The site on this Yersiniaceae pyrimidine/purine nucleoside phosphorylase poses a mixed chemical problem. It is built mostly of β-strands, with aromatic side chains lying among acids, hydroxyls and exposed backbone. A binder has to cover the greasy parts while compensating the polar groups it takes out of water.

The target sequence: MLKVNEYFAGKVKSIGFDSSSIGLTSVGVMEEGEYTFSSAQPEEMTVITGALKVLLPGAPDWQVFMPSEKFFVPGHSEFNLLYAVI

The starting binder, a nanobody: DVQLVESGGGLVQPGGSLRLSCAYSGSDIDVLSVDWYRQAPGKERELVAGILFEMFGYADSTNYADSVKGRFTISRDSAKNTVYLQMNSLKPEDTAVYYCNARVSVRGRAEHYWGQGTQVTVSS

Modelled complex:
């Protein structure tokens, strides 16, 4: 079942789905900018294009992730990110 | 700007039920979580239940104080911009003013907002 989400006045859009190979997942797009997200479930995030600067829960400082790089978000948490197109 | 309005409080007999509502509004906001707190006379405000909104998948994360587990249920209806607290099997010790607290992302910054509170009285 496809689940369409829209956040931040349309600046972030995603489609969630249940993949037979990887389970519940989503694909999203966002405009350049700064965001605070909440995540109830643990998530593995993969950067496809651009770069993300992420402040993860409990992290002492921001980390930068480039295309193909991944990071983990714990469940029941929030995190901040900056998205920029390179 | 951001407003929270609680409703649904009142007087109820022990064993009864009430449903509290926390309606949130504001221009271009995204709510990250909502907590219900309560404060009885002469006591400190305590967390009762919380819901953290899932933005990537399907299921939200909920949590409850031990004193209300199995009796209270927190839920949301995002189409109505409302979070509910269903309170069943009410006891006199549940008597308090109930407040909702929302963590809201506004222009990339998350802040807490409080409602005015709604009185719940459980008495025979």
């Amino acid at each position: 079942m496809l689940k369409v989400n829209e956040y931040f006045a349309g600046k972030v859009k995603s489609i969630g789905f249940d993949s037979s190979s990887i389970g519940l997942t989503s694909v999203g797009v966002m405009e350049e900018g700064e965001y605070t997200f909440s995540s109830a479930q643990p998530e593995e995030m993969t950067v496809i294009t651009g770069a993300l600067k992420v402040l993860l829960p409990g992290a002492p400082d921001w980390q930068v992730f480039m295309p193909s790089e991944k990071f983990f978000v714990p469940g029941h948490s929030e995190f901040n990110l900056l998205y920029a197109v390179i | 700007d951001v407003q929270l309005v609680e409703s649904g409080g009142g007087l109820v007999q022990p064993g009864g039920s009430l449903r509290l509502s926390c309606a949130y509004s504001g221009s271009d906001i995204d709510v990250l979580s909502v907590d219900w707190y309560r404060q009885a006379p002469g006591k400190e405000r305590e967390l009762v239940a919380g819901i953290l909104f899932e933005m990537f998948g399907y299921a939200d994360s909920t949590n409850y104080a031990d004193s209300v587990k199995g009796r209270f249920t927190i839920s949301r209806d995002s189409a109505k911009n409302t979070v509910y607290l269903q309170m069943n099997s009410l006891k006199p010790e549940d008597t308090a003013v109930y407040y909702c607290n929302a963590r809201v992302s506004v222009r990339g910054r998350a802040e807490h907002y409080w409602g005015q509170g709604t009185q719940v009285t459980v008495s025979s």

Residues are numbered sequentially along each chain, not by an antibody scheme. All structures and changes in binding here come from computation, not measurement. Each round edits the best binder so far, called the reference.

## Round 1: L32S, M55V, R103E

In the binder, CDR1's L32 rests on target T36, F37 and S38, CDR2's M55 lies against Y7, F8, F37 and S38, and CDR3's R103 pairs with E78. For binding to the target, the edits are predicted to be harmful. No reliable pose emerges, but shrinking hydrophobic side chains and facing an acid with an acid are both plausible costs.

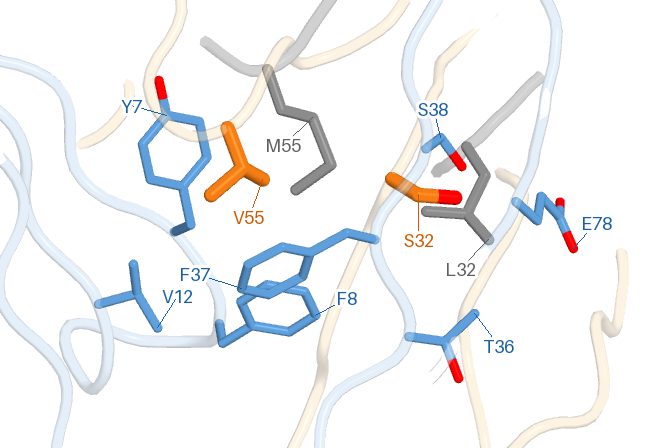
Binder edits M55V and L32S near target Y7, F8, F37 and S38, with old side chains gray, new ones orange and target residues blue. These views use one predicted model apiece and draw its polar contacts as dashes; the text goes by what most predictions agree on, which may be fewer bonds.

## Round 2: E54D, R109F

Binder E54 hydrogen-bonds to the backbone of target A40 and Q41, close to the like-charged E43, while R109 grazes target T36. With these edits, the reference is expected to be outperformed, so both carry forward. D54 keeps the backbone bonds, and binder M55 gains a main-chain bond with target S38. F109 still only grazes, so the shorter acid may be what helps, by seating CDR2 better.

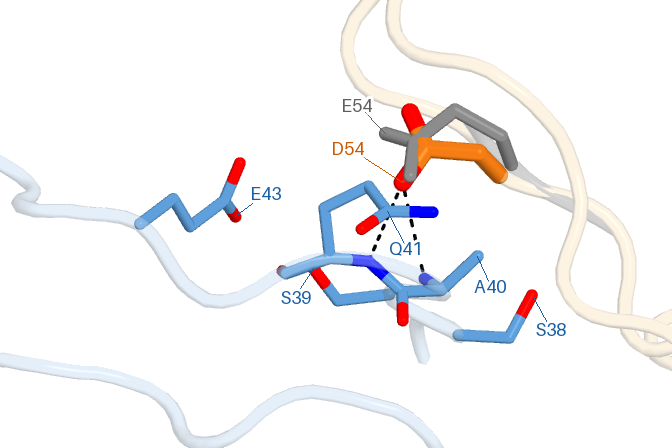
Binder edit E54D beside target A40, Q41 and E43.

## Round 3: D30T, D54A, S105T

Binder D30 bonds to the backbone of target F8, D54 to that of A40 and Q41, and S105 brushes target F8 and T36. The prediction classes this variant as affinity-lowering. Its pose is uncertain, though alanine cannot make the side-chain bonds of D54, which may contribute.

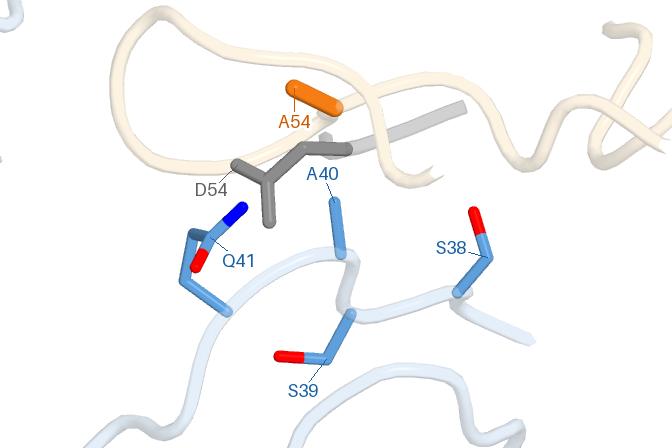
Binder edit D54A beside target A40 and Q41.

## Round 4: L52M, Y58F, G108L

Binder L52 touches target S38, A40 and H76, Y58 bonds to the target's L24 backbone, and G108 scarcely reaches target Y35, T36 and N80. Modelled engagement likely intensifies, and this becomes the reference.

M52 trades target A40 for S77, and F58 keeps its packing without the hydroxyl bond. L108 covers target E34, W62 and N80, while neighbouring binder R107 gains a salt bridge to E34 and a main-chain bond to T36. Better anchoring of CDR3 is a reasonable explanation, although no edit is isolated.

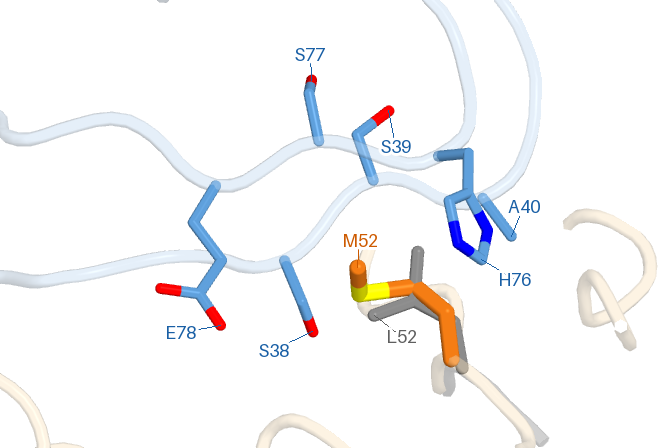
Binder edit L52M near target S38, H76 and S77.

## Round 5: D30N, M52R, L108G

Binder D30 sits on target Y7 and F8, M52 on S38, H76 and S77, and L108 on the patch around W62. Binding-wise, the variant is predicted to be severely impaired. There is no dependable pose to inspect; I suspect the loss of leucine packing, the new charge at 52, or both.

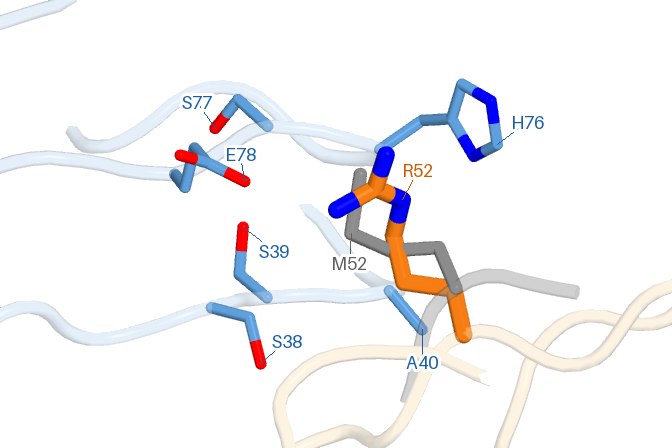
Binder edit M52R near target S38, H76 and S77.

## Round 6: R103A, L108Q

Binder R103 forms a salt bridge with target E78, and L108 covers target E34, W62 and N80. Computed binding deteriorates after these edits. Both replacements make only glancing contact, and binder R107 loses its bridge to target E34. CDR3 seems to give up charge pairing and hydrophobic burial together.

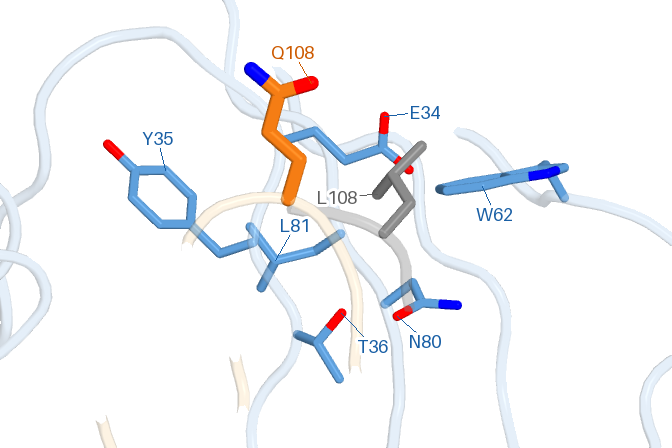
Binder edit L108Q near target E34, W62 and N80.

## Round 7: D28Y, D54Y, F109W

Binder D28 touches target A9, D54 holds the backbone of target A40 and Q41, and the F109 main chain bonds to target T36. The edits are predicted to harm binding. The pose shifts: Y28 reaches target K11, Y54 bonds to target H76, W109 finds no stable partner, and binder D30 loses its bond to F8. The new contacts apparently do not repay the displacement.

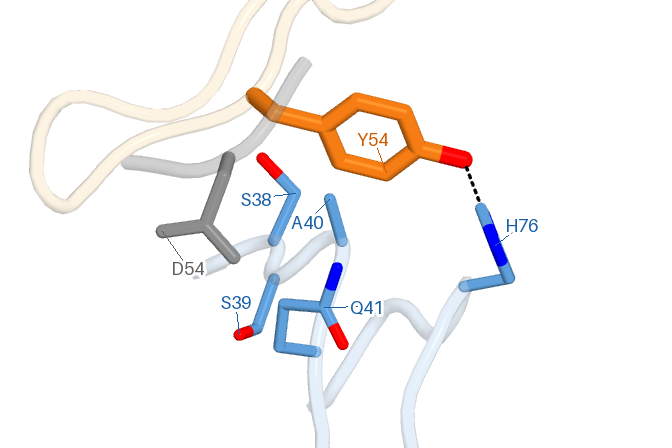
Binder edit D54Y near target S38, A40 and H76.

## Round 8: D30P, R103Q

Binder D30 lies on target Y7 and F8, bonding to the latter's backbone, and R103 pairs with target E78. If these edits go ahead, the reference is expected to be by far the better binder. P30 retains only packing against F8, and Q103 reduces the salt bridge to a hydrogen bond. Proline may also distort CDR1, but the effects cannot be separated.

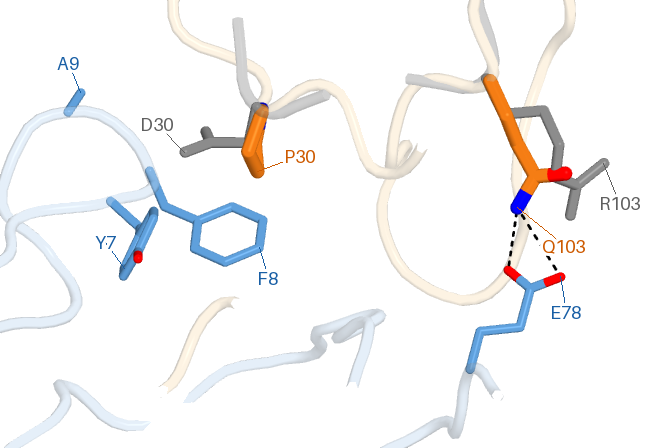
Binder edits D30P and R103Q with target Y7, F8 and E78.

## Round 9: D28E, L32M, L108I

Binder D28 meets target A9, L32 lies along target T36 to S38, and L108 covers the target's W62 patch. The variant is computed to be affinity-preserving, and the reference stays. E28 keeps A9, M32 exchanges target F37 for E78, and I108 retains only target E34. Conserving each side chain's chemical character may be enough here, despite the thinner contacts.

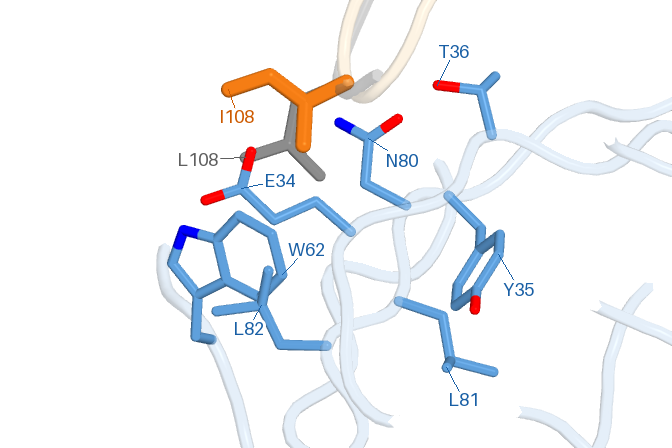
Binder edit L108I near target E34, W62 and N80.

## Round 10: F53Y, G57E, F109Y

Binder F53 and F109 bond through their main chains to target S38 and T36 respectively, while G57 just brushes target L24. Predicted engagement likely strengthens, and all three edits are kept.

The tyrosines repeat the old backbone bonds. E57, however, reaches target K3 and G16 and hydrogen-bonds to N5, Y7 and S14, and binder F56 gains a backbone bond to target S26. A carboxylate suits this cluster of amide and hydroxyl donors, making E57 the likeliest contributor, though it is not tested alone.

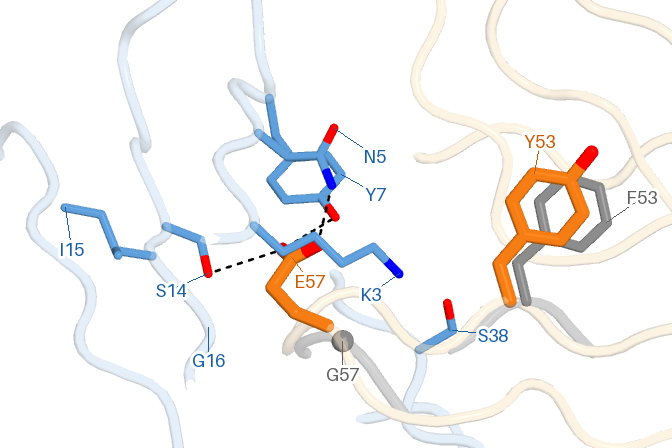
Binder edits G57E and F53Y with target K3, N5, Y7, S14 and S38.

## Round 11: D54E, F58L, L108H

Binder D54 bonds to target A40 and Q41, F58 spans target L24, T25, Q41 and E43, and L108 covers target E34, W62, N80 and L82. In binding terms, the modelled variant is greatly impaired. It has no trustworthy pose. A longer acid, a lost ring and a more polar residue at 108 could each spoil the fit.

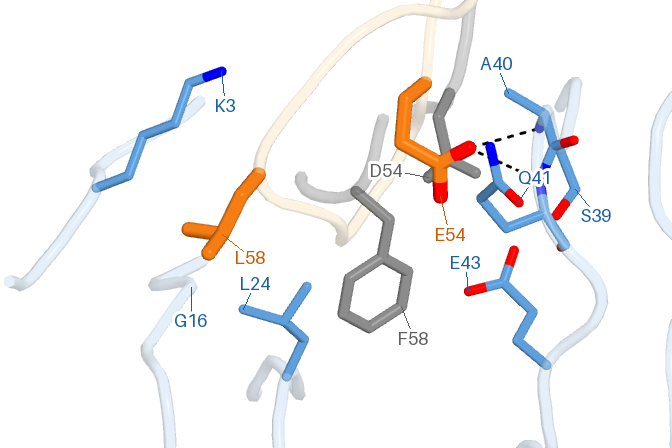
Binder edits D54E and F58L near target L24, A40, Q41 and E43.

## Round 12: V31T, E57L, S105I

Binder V31 skims target S38, E57 bonds to target N5, Y7 and S14, and S105 now bonds to the target's T36 backbone. Predicted binding deteriorates sharply. The placement is unresolved, but neither leucine nor isoleucine can replace those side-chain hydrogen bonds, which probably matters.

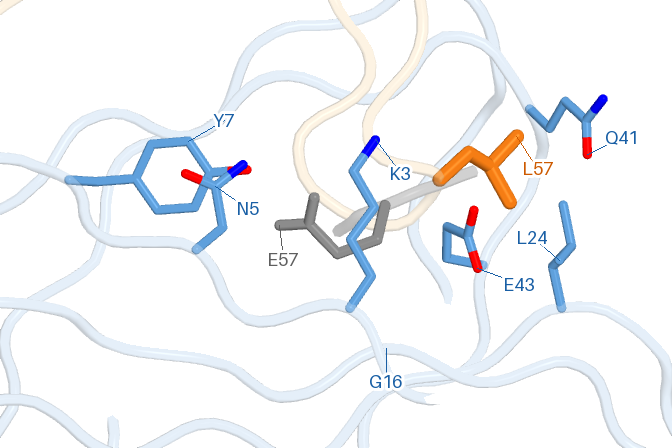
Binder edit E57L near target K3, N5 and Y7.

## Round 13: D30E, S105T, Y109F

Binder D30 contacts target Y7 and F8, S105 contacts target F8 and T36, and the Y109 backbone bonds to T36. For binding, this set is predicted to be beneficial, and it becomes the reference. E30 preserves the aspartate's contacts, T105 bonds to T36, and F109 adds packing and a backbone bond to target N80. A snugger CDR3 may outweigh the packing that binder D28 and L32 lose.

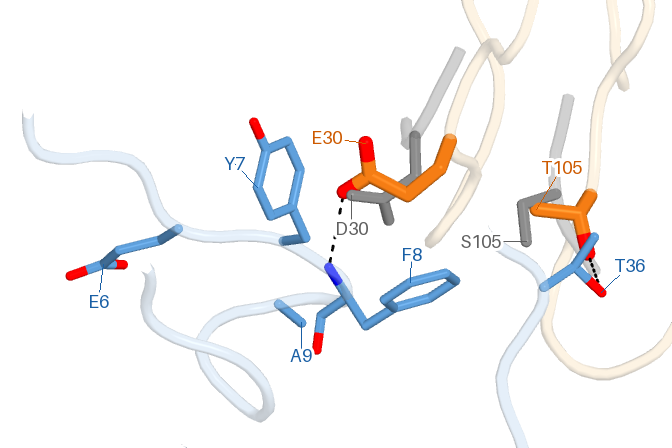
Binder edits D30E and S105T near target Y7, F8 and T36.

## Round 14: E30Y, D54R

Both binder acids accept hydrogen bonds from the target backbone, E30 at F8 and D54 at A40 and Q41. With these edits made, the reference is expected to remain much the better binder. No convincing pose results. Arginine might attract target E43, but it is a bulky donor where the backbone appears to need an acceptor.

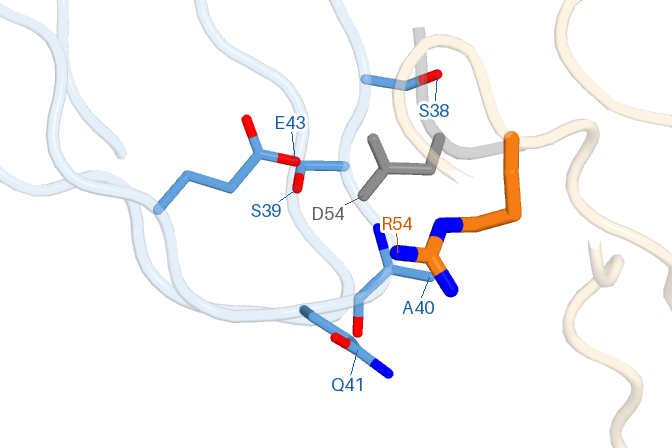
Binder edit D54R near target A40, Q41 and E43.

## Round 15: M52E, F56L, L108R

Binder M52 touches target A40, H76 and S77, F56 nestles among target F37, S39, E43, M45 and F79, and L108 covers the W62 patch. The variant is computed to be strongly affinity-lowering. E52 bonds to target H76 and R108 pairs with target E34, but both cover less surface, and L56 loses F37 and S39. The polar gains seem a poor exchange for the lost packing.

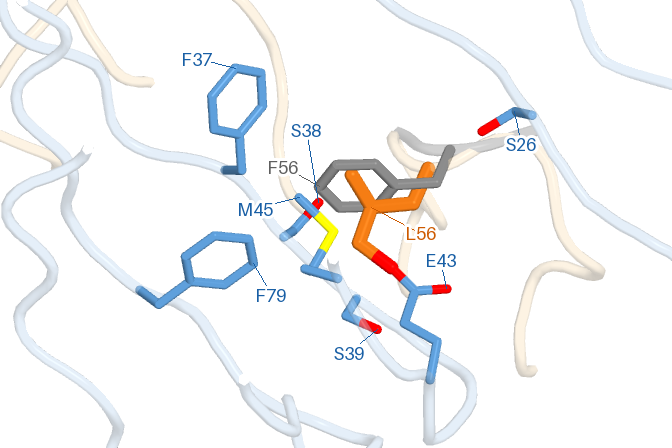
Binder edit F56L among target F37, M45 and F79.

## Round 16: E30W, M52L, R103Y

Binder E30 lies on target Y7 and F8, M52 on A40, H76 and S77, and R103 pairs with target E78. Modelled engagement likely fades a great deal, leaving no secure pose. Leucine served at 52 in earlier references, so I would look first to the bulk at 30 or the lost charge at 103.

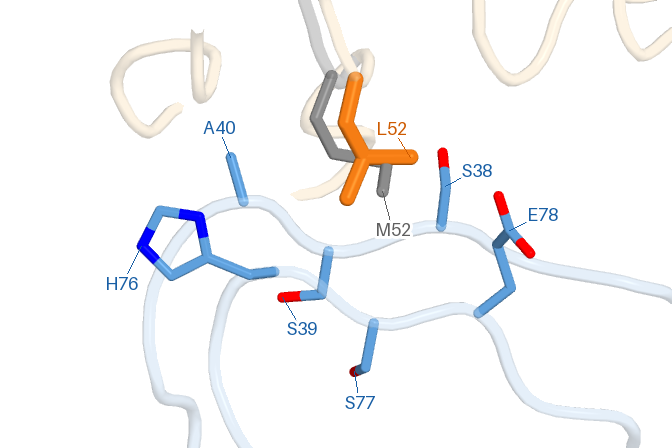
Binder edit M52L near target A40, H76 and S77.

## Round 17: F56R, F58Y

Binder F56 occupies the hollow by target F37, M45 and F79, and F58 lies over target L24, T25, Q41 and E43. Binding-wise, the variant is predicted to be badly impaired. Its pose is unsettled, but tyrosine was accommodated at 58 earlier, so placing a charge in the hydrophobic hollow is the likelier cause.

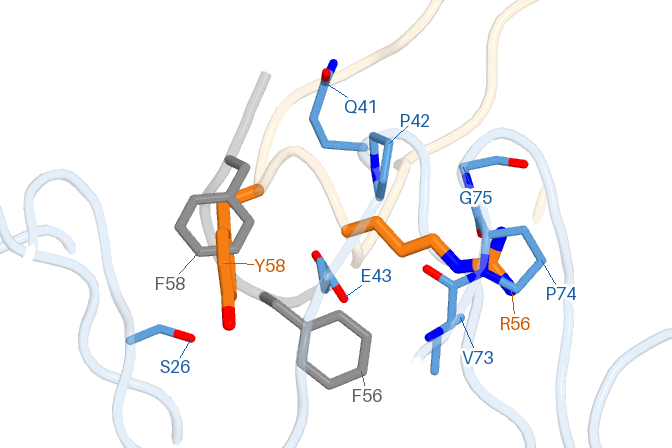
Binder edits F56R and F58Y, laid onto the earlier design's pose, near target S26, Q41 and E43.

## Round 18: E30T, Y53F

Binder E30 touches target Y7 and bonds to the F8 backbone, while the Y53 main chain bonds to target S38. Computed binding remains comparable, and the reference is retained. F53 keeps its bond, whereas T30 merely rests on F8. The acid's bond thus looks dispensable here, perhaps offset as binder L32 regains target F37 and binder S61 bonds to target H76.

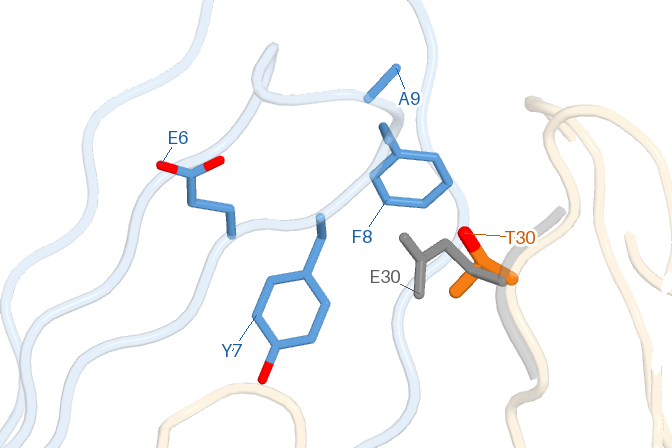
Binder edit E30T beside target Y7 and F8.

## Round 19: D28I, Y53Q, A59L

Binder D28 hardly reaches target A9, and the backbones of Y53 and A59 bond to target S38 and Q41. The edits are predicted to be very harmful to binding. Q53 keeps its bond, but I28 and L59 make no lasting contact, and binder L32 and F56 lose backbone bonds. These scattered losses suggest a disturbed loop conformation.

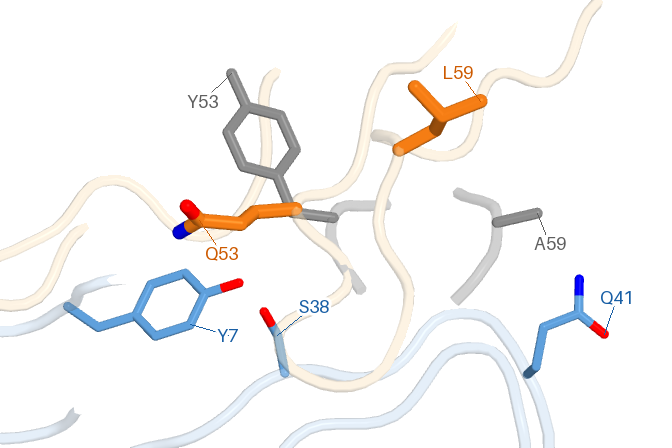
Binder edits Y53Q and A59L with target Y7, S38 and Q41.

## What this target wants

The best design is the round 13 variant, predicted to bind far better than the start. It carries D30E, L52M, F53Y, E54D, G57E, Y58F, S105T, G108L and R109F.

Its sequence: DVQLVESGGGLVQPGGSLRLSCAYSGSDIEVLSVDWYRQAPGKERELVAGIMYDMFEFADSTNYADSVKGRFTISRDSAKNTVYLQMNSLKPEDTAVYYCNARVTVRLFAEHYWGQGTQVTVSS

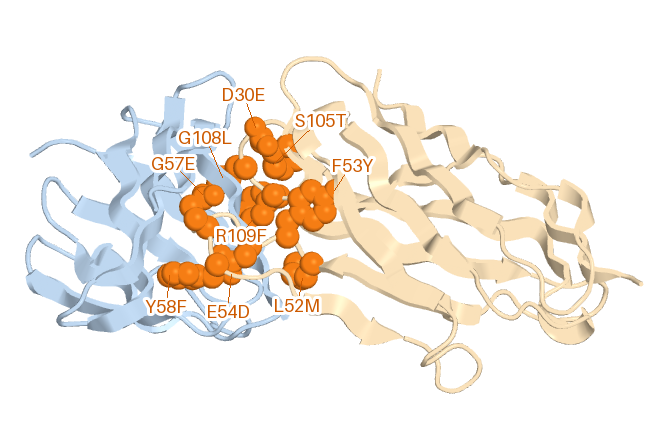
The final complex, with the target pale blue, the binder pale orange and side chains that differ from the start as orange spheres.

Because the edits come in groups, preferences at single positions are inferences. CDR2 carries much of the interface. There the predictions favor a short acid at 54 for the backbone of target A40 and Q41, phenylalanine at 56 against target F37, M45 and F79, and glutamate at 57 for target N5, Y7 and S14. Around these they favor methionines at 52 and 55, aromatic rings at 53 and 58, and a small residue at 59.

In CDR3 they favor arginine at 103 opposite target E78, a small hydroxyl side chain at 105 by target T36, a branched aliphatic residue at 108 near target E34 and W62, and phenylalanine at 109 against target N80. In CDR1, position 30 accepts an acid or, in the final background, threonine, and 32 takes leucine or methionine.

The predictions disfavor proline or large rings at 30, bulk at 54, charge at the packing positions 52, 56 and 108, and hydrophobic replacements for the hydrogen-bonding side chains at 54, 57 and 105.